Q: The target is the anti-sigma factor antagonist from Catellatospora methionotrophica.

Target sequence: MATSEPEGRFAVRRQVHEDRVVVWLQGEIDLMVADRLLSELHAAVEQSPEIEVDLAEVTFLDSTGIRALLNAHAAALRLGHRIYVTNASGIVMQVLEVTGVDSLLTADPRDRRPQGR

Starting binder: SEAAEEVRRMLRLLDSLRRELMEAVREGDPEARELLRENEELYERAEEAEEALEEDPEVGETEEFKELKRGIVEALKDFVREVFEAIRRAAQ

In silico complex, binder last:
């Protein structure tokens, strides 16, 4: 069994903007942090009709993280709110793509307008 | 190495899915047992790739290894899709 160790600490921040709440995530999302992630996502969904989950600093995402995102999406849908993910890369993007989460939690142009008019 | 880190992340993802499938098997889901066997087969393929990289890190730069890794990645993507489709069905 090789010694492997995640280097990242999991961090979550919430930034409130006029038109949305941005939930910024950092590090590795697995069973150890899934409850915190779900709590933060549910709070954001209750707080704003538009929630962006920024994955730019997320280096790993497993099934528990996917379940948290899907649960938050279902909660948002029940309130008539939207939650979407942005900035995923690497294996995180691959996981989101094949699970359909990227399509389900997309920044759908039908529901968002560009800032420029 | 970059290739070794990538393979280790695949193994971690497969471990996560294995735990979910083991729970489903204990709850009597017949679909989960077949998926668990697929998980084990893919895990063994990824584990062999990791061992090859640990034994000779330069193997990761060969075209043969890159093709092997691509095949594992494609199989992993298909497998993840299957597992989450099954999870979604069981939730509804």
């Amino acid at each position: 069994m090789a010694t492997s160790e995640p280097e990242g600490r999991f961090a979550v921040r919430r930034q409130v903007h006029e038109d949305r709440v941005v939930v910024w995530l950092q590090g590795e999302i697995d069973l150890m942090v899934a409850d915190r992630l779900l709590s933060e996502l549910h709070a954001a969904v209750e707080q704003s009709p538009e929630i962006e989950v920024d994955l730019a600093e997320v280096t790993f995402l497993d099934s528990t993280g996917i379940r948290a995102l899907l649960n938050a999406h279902a909660a948002a849908l029940r309130l008539g709110h939207r939650i979407y993910v942005t900035n995923a890369s690497g294996i995180v993007m691959q996981v989101l793509e094949v699970t359909g989460v990227d399509s389900l939690l997309t920044a759908d142009p039908r529901d968002r307008r560009p800032q420029g008019r | 190495s970059e290739a070794a880190e990538e393979v280790r992340r695949m193994l971690r993802l497969l471990d996560s899915l294995r735990r979910e499938l083991m729970e489903a098997v204990r709850e009597g889901d017949p679909e989960a047992r077949e998926l668990l066997r697929e998980n084990e087969e893919l895990y063994e393929r990824a584990e062999e790739a990791e061992e090859a990289l640990e034994e000779d890190p330069e193997v990761g730069e060969t075209e043969e290894f890159k093709e092997l890794k691509r095949g594992i990645v494609e199989a992993l993507k298909d497998f993840v899709r299957e597992v989450f489709e099954a999870i979604r069905r069981a939730a509804q």

A: All structures and outcomes here are computed predictions, and none has been measured in an experiment.

Q: What does Arg9Gln/Phe84Leu do to the binder?

A: Predicted affinity decreases. In the parent sequence, Arg9 rests against the target's Phe60, and Phe84 against its Ser63, Ile66 and Thr99. Shorter side chains may cover these surfaces less well, but the mutant has no reliable pose to show it. Neither mutation is kept.

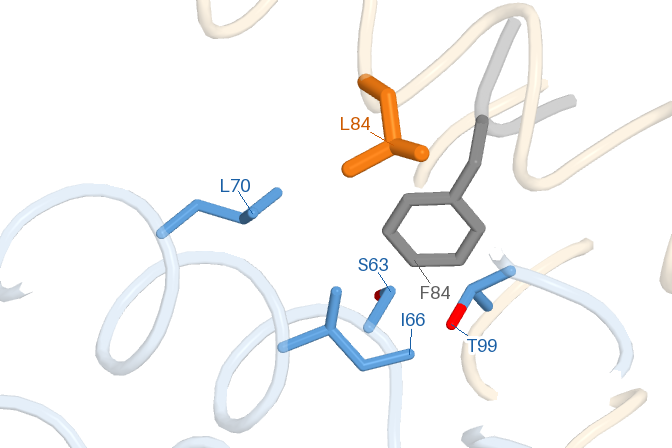
Phe84Leu is shown with the old side chain gray, the new one orange, and target Ser63, Ile66, Leu70 and Thr99 blue. In every panel, a dashed line is a polar contact in that particular model; the text follows the consensus of the predictions, so the two can differ.

Q: And Arg9Gln/Leu53Val?

A: This is a far better predicted binder and becomes the parent sequence. Gln9 still lies against target Phe60, while position 53 has no steady target contact before or after. The binder shifts, bringing Leu17 and a Ser16 backbone hydrogen bond to target Ser63, and Val73 to target Val98, while its Glu20 and Val80 leave those respective partners. Neither mutation can be credited alone.

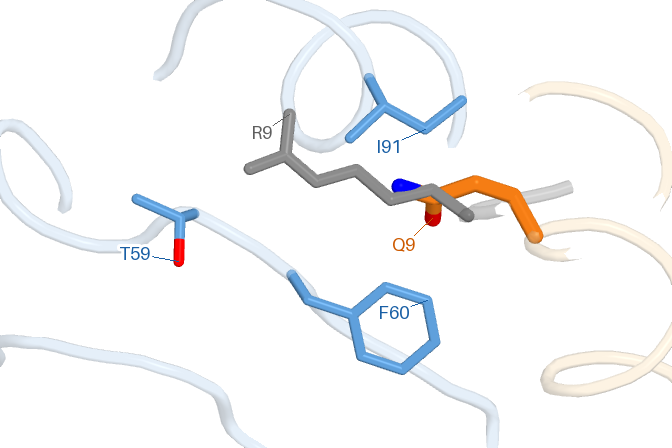
Arg9Gln is shown with target Thr59, Phe60 and Ile91.

Q: How does Glu47Lys/Ala86Glu fare?

A: Computed binding goes down sharply, and the mutant cannot be placed with confidence. Neither original residue steadily touches the target, so the contacts do not explain the loss.

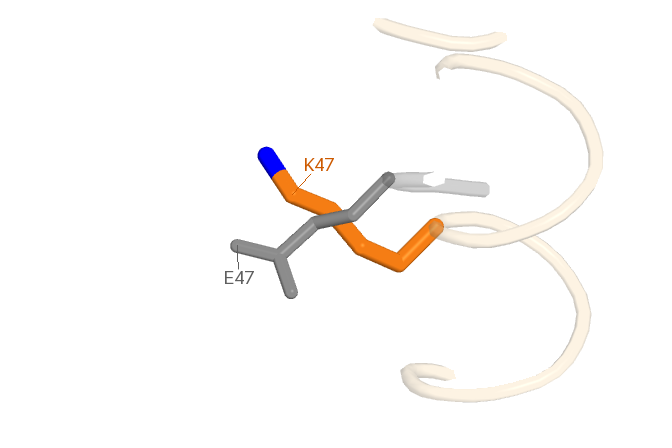
Glu47Lys is laid onto the parent's pose, with no target residue close enough to draw.

Q: What about Glu20Asp/Phe84Glu?

A: Predicted affinity is about the same, so the parent sequence stays. The shorter Asp20 keeps the salt bridge to target Arg67 but stops packing against it and Thr64. Phe84 lies against target Leu70 and Leu104, whereas Glu84 only grazes Leu104. The aromatic ring seems dispensable in this pose.

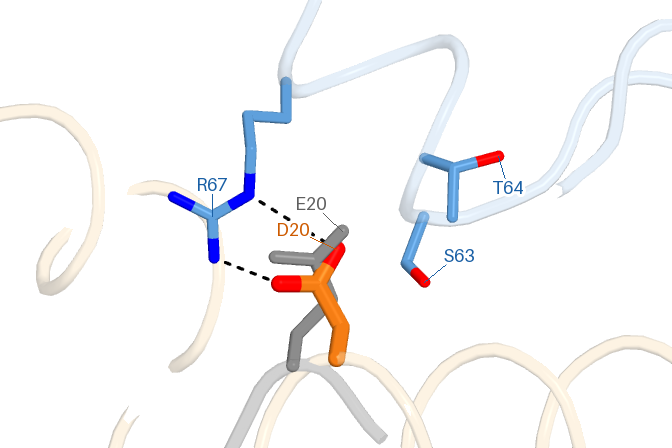
Glu20Asp is shown with target Ser63, Thr64 and Arg67.

Q: What happens with Ser16Val/Ala91Tyr?

A: The modelled interface deteriorates greatly, leaving no dependable pose. The binder's Ser16 hydrogen-bonds to target Asp62 and Ser63, while Ala91 merely brushes target Arg78. Valine has no hydroxyl to offer that polar site, which is a likely cause, though Tyr91 may contribute.

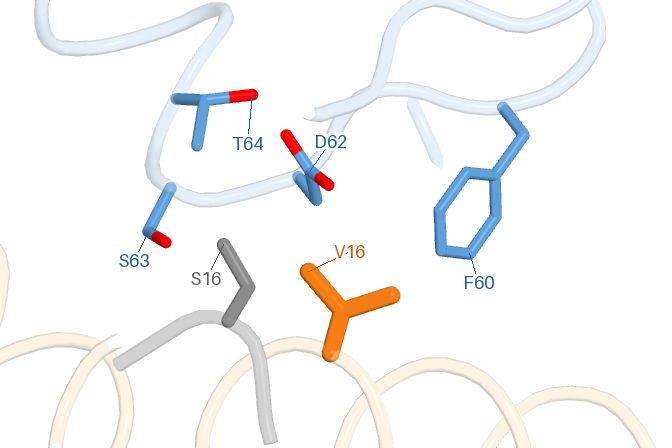
Ser16Val is shown with target Phe60, Asp62, Ser63 and Thr64.

Q: And with Gln9Ala/Phe79Gly?

A: The mutant is predicted to bind far more weakly, and its placement is uncertain. In the parent sequence, Gln9 covers the target's Phe60, and Phe79 its Ser63, Ile66 and Arg67. Both mutations remove packing surface, and glycine may also loosen the binder's fourth helix.

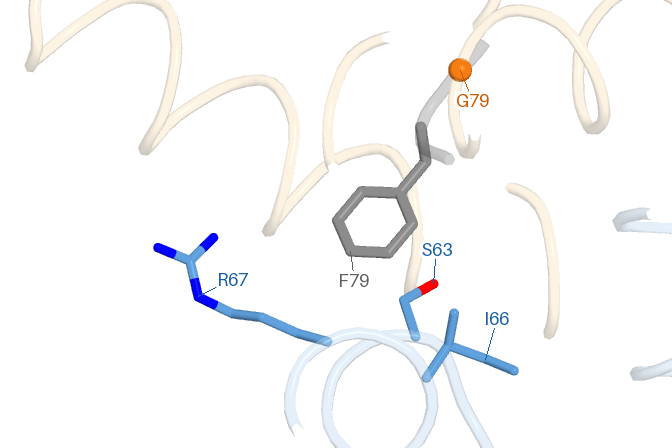
Phe79Gly is shown with target Ser63, Ile66 and Arg67.

Q: What is the effect of Val80Glu/Ala91Arg?

A: Predicted affinity decreases steeply, with no trustworthy pose. Binder Val80 sits against target Thr99 and Val101, a largely nonpolar patch where burying a carboxylate would probably be costly. Arg91 might also repel target Arg78, which the alanine only just reaches.

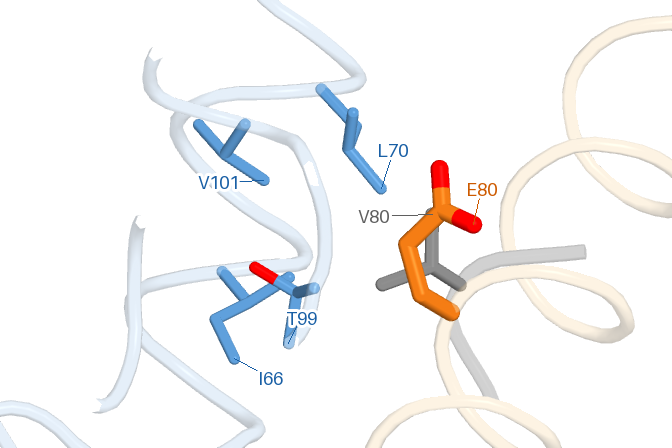
Val80Glu is shown with target Ile66, Leu70, Thr99 and Val101.

Q: How about Leu76Trp/Lys77Leu?

A: It is a much poorer predicted binder. Position 76 trades target Thr99 for Ile91, while Leu77 keeps the lysine's contact with target Val98 and adds Gln94. The binder moves, perhaps to accommodate the bulky tryptophan. Its Leu17 packing and Ser16 backbone hydrogen bond with target Ser63 disappear, and its Val73 leaves target Val98.

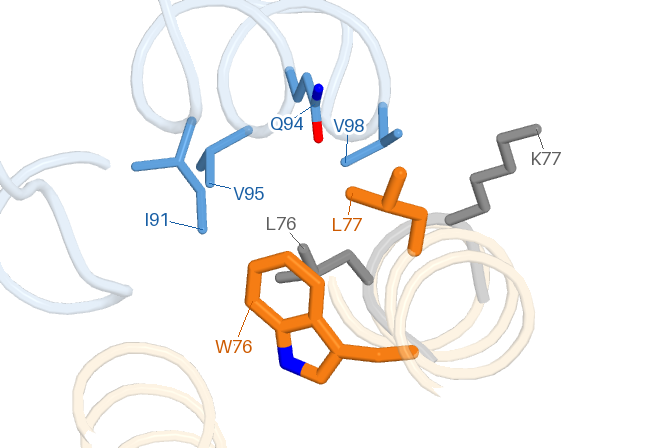
Leu76Trp/Lys77Leu is shown with target Ile91, Gln94, Val95 and Val98, the old binder laid onto the new pose.

Q: What does Val83Ala/Phe84Leu do?

A: Computed binding goes down a long way. Val83 nestles against target Arg67 and Leu70, but the smaller alanine holds no steady contact. The pose shifts, and position 84 moves from target Leu70 and Leu104 to Ile66 and Thr99. Binder Ser16 also loses its hydrogen bond to target Asp62, so the damage may extend across the interface.

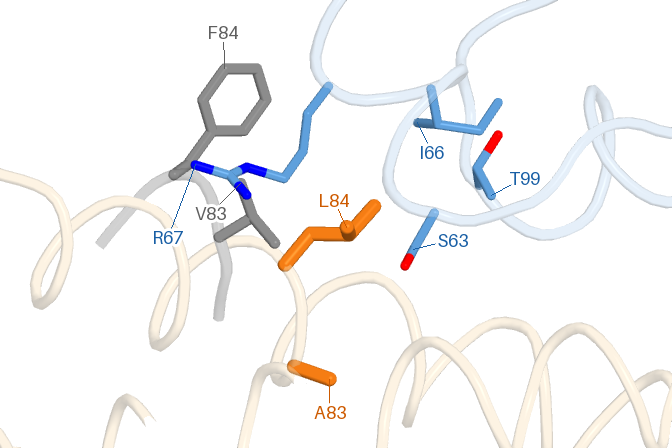
Val83Ala/Phe84Leu is shown with target Ser63, Ile66, Arg67 and Thr99, the old binder laid onto the new pose.

Q: And Leu17Gly/Ile87Phe?

A: The modelled interface deteriorates severely. Glycine gives up Leu17's contact with target Ser63. Ile87 fits against target Leu70 and Asn71, whereas Phe87 only skims Arg67. The binder's Val83 and Phe79 lose packing too, suggesting that its fourth helix sits less snugly.

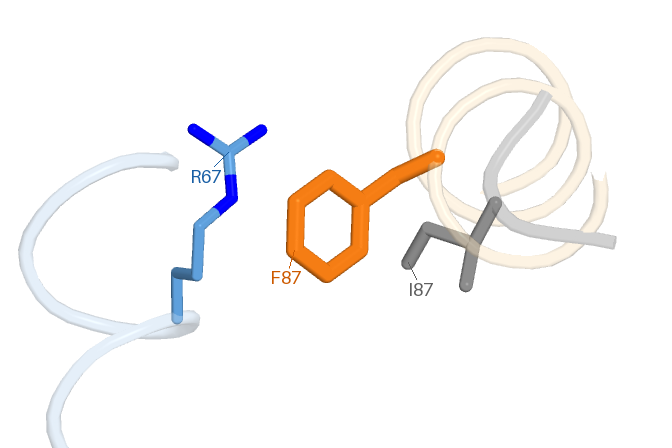
Ile87Phe is shown with target Arg67, the old binder laid onto the new pose.

Q: What comes of Arg12Trp/Val80Thr?

A: Predicted affinity decreases greatly, and no convincing pose emerges. Binder Arg12 forms a salt bridge with target Glu28 and leans on Phe60, and tryptophan cannot supply that charge. Thr80 puts a hydroxyl where valine meets target Thr99 and Val101. Either change could be responsible.

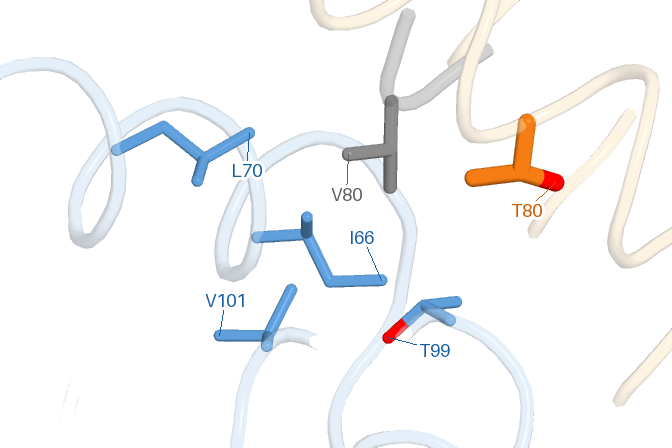
Val80Thr is laid onto the parent's pose, with target Ile66, Leu70, Thr99 and Val101.

Q: How does Glu6Leu/Phe84Gln compare?

A: The modelled interface improves, making this the parent sequence. Neither residue at position 6 steadily contacts the target, and Gln84 only brushes target Leu70 and Leu104, which the ring covers. Elsewhere, binder Leu13 gains target Phe60, while binder Leu76 loses target Thr99. These contacts do not clearly explain the gain.

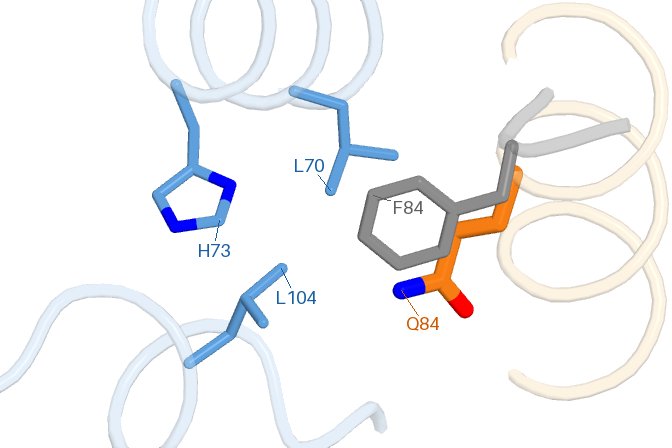
Phe84Gln is shown with target Leu70, His73 and Leu104.

Q: What about Ser16Tyr/Glu20Asp?

A: This mutant is predicted to bind much more weakly. Tyr16 lies against target Asp30, Phe60 and Asp62 but loses serine's hydrogen bonds to Asp62 and Ser63. Asp20 retains the salt bridge to target Arg67 and touches Ser63. Since Glu20Asp is tolerated alongside Phe84Glu, the tyrosine is the likelier cause.

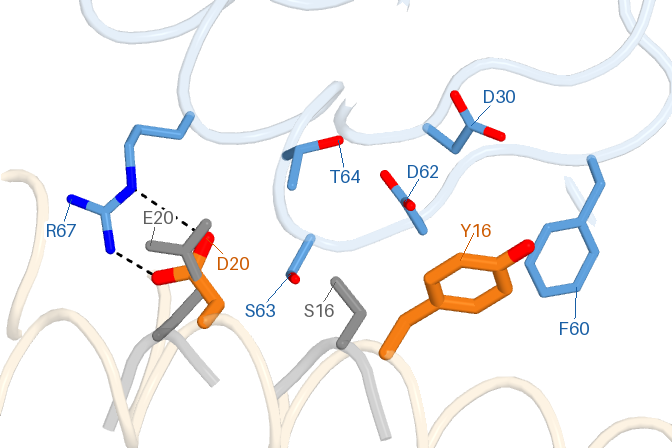
Ser16Tyr/Glu20Asp is shown with target Asp30, Phe60, Asp62, Ser63, Thr64 and Arg67.

Q: And Ser16Asp/Val80Ile?

A: Computed binding goes down heavily, without a reliable pose. Aspartate would put a negative charge beside target Asp62, serine's hydrogen-bond partner, so repulsion is plausible. Isoleucine adds bulk where Val80 meets target Leu70 and Thr99, and its share is unknown.

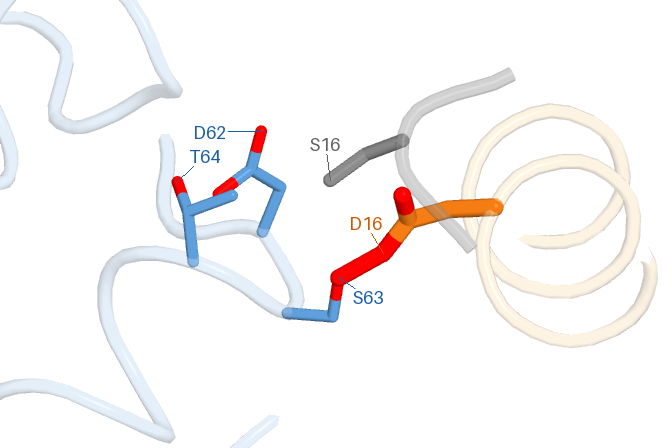
Ser16Asp is shown with target Asp62, Ser63 and Thr64.

Q: What does Arg19Ala/Lys77Ser give?

A: It gives a poorer predicted binder. Ala19 loses arginine's faint contact with target Leu31. Ser77 replaces lysine's light touch on target Val98 and Thr99 with a hydrogen bond to the Val98 backbone. These small changes leave the decline unexplained.

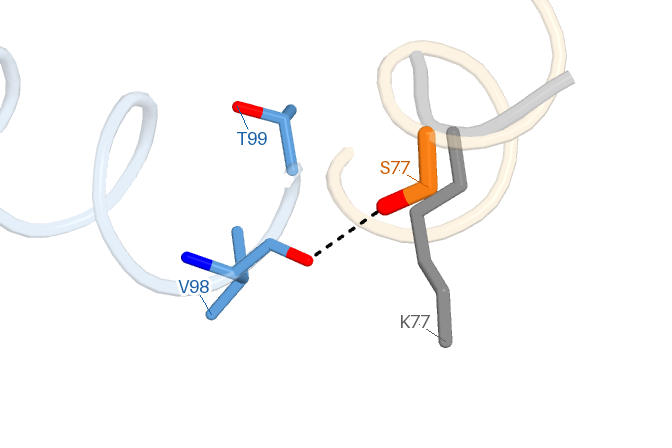
Lys77Ser is shown with target Val98 and Thr99.

Q: How does Val73Gly/Ala86Glu fare?

A: Predicted affinity increases, and both mutations enter the parent sequence. Gly73 keeps only a trace of valine's contact with target Val98, while Glu86 forms a salt bridge to target Arg67 that alanine cannot make. That pairing may drive the gain, but Ala86Glu also appears in the much poorer predicted binder carrying Glu47Lys, so it guarantees nothing alone.

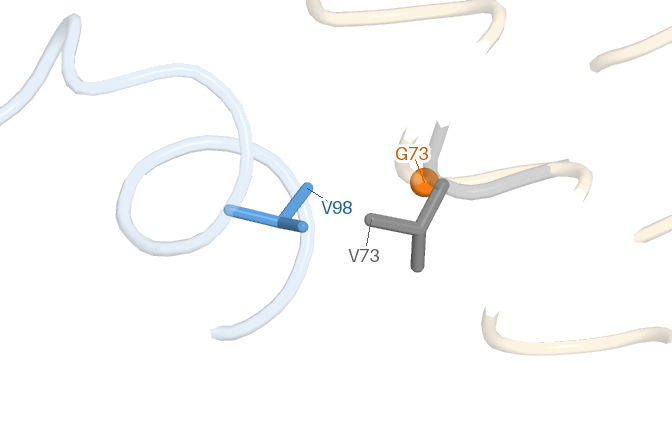
Val73Gly is shown with target Val98.

Q: And Gln9Leu/Val80Thr?

A: Computed binding is essentially unchanged, and the parent sequence stands. Leu9 covers target Phe60 and Ile91 as glutamine does. Thr80, similar in shape to valine, keeps target Leu70 and Thr99 and exchanges Val101 for Ile66. This tolerance points to Arg12Trp as the likelier problem in Arg12Trp/Val80Thr.

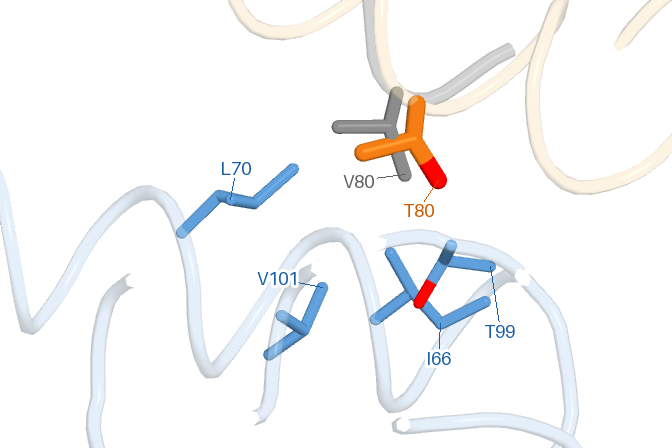
Val80Thr is shown with target Ile66, Leu70, Thr99 and Val101.

Q: Which design is best overall?

A: The one carrying Glu6Leu/Arg9Gln/Leu53Val/Val73Gly/Phe84Gln/Ala86Glu. It is predicted to bind far more tightly than the start, with a confidently modelled interface.

Final sequence: SEAAELVRQMLRLLDSLRRELMEAVREGDPEARELLRENEELYERAEEAEEAVEEDPEVGETEEFKELKRGIGEALKDFVREVQEEIRRAAQ

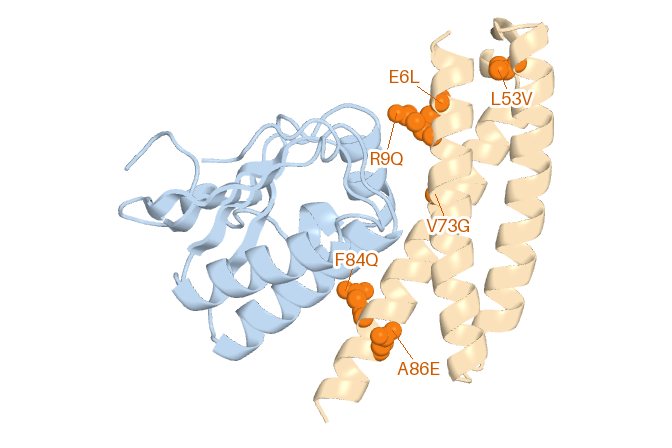
The final complex is shown with the target pale blue, the binder pale orange, and side chains that differ from the start as orange spheres.

Q: What does this target want from a binder?

A: The predictions favor an interface carried by the binder's first and fourth helices, though the paired mutations make individual preferences inferences. On the first helix, they favor a small hydroxyl at position 16 for target Asp62 and Ser63, arginine at 12 for target Glu28 and Asp30, and an acid at 20 for target Arg67. Glutamine or leucine at 9 joins Leu13 over target Phe60, while Leu17 covers target Ser63.

On the fourth helix, they favor nonpolar packing from Leu76, Phe79, a valine-sized residue at 80, Val83 and Ile87, across the target surface around Ile66, Leu70, Val95 and Thr99. Lys77 rests on target Val98, Glu86 offers another acid to target Arg67, and position 84 can be polar.

They disfavor replacing the binder's Ser16 with a nonpolar, bulky or acidic residue, removing the charge at 12, burying one at 80, trimming positions 17, 79 or 83, and putting large aromatic rings at 76 or 87.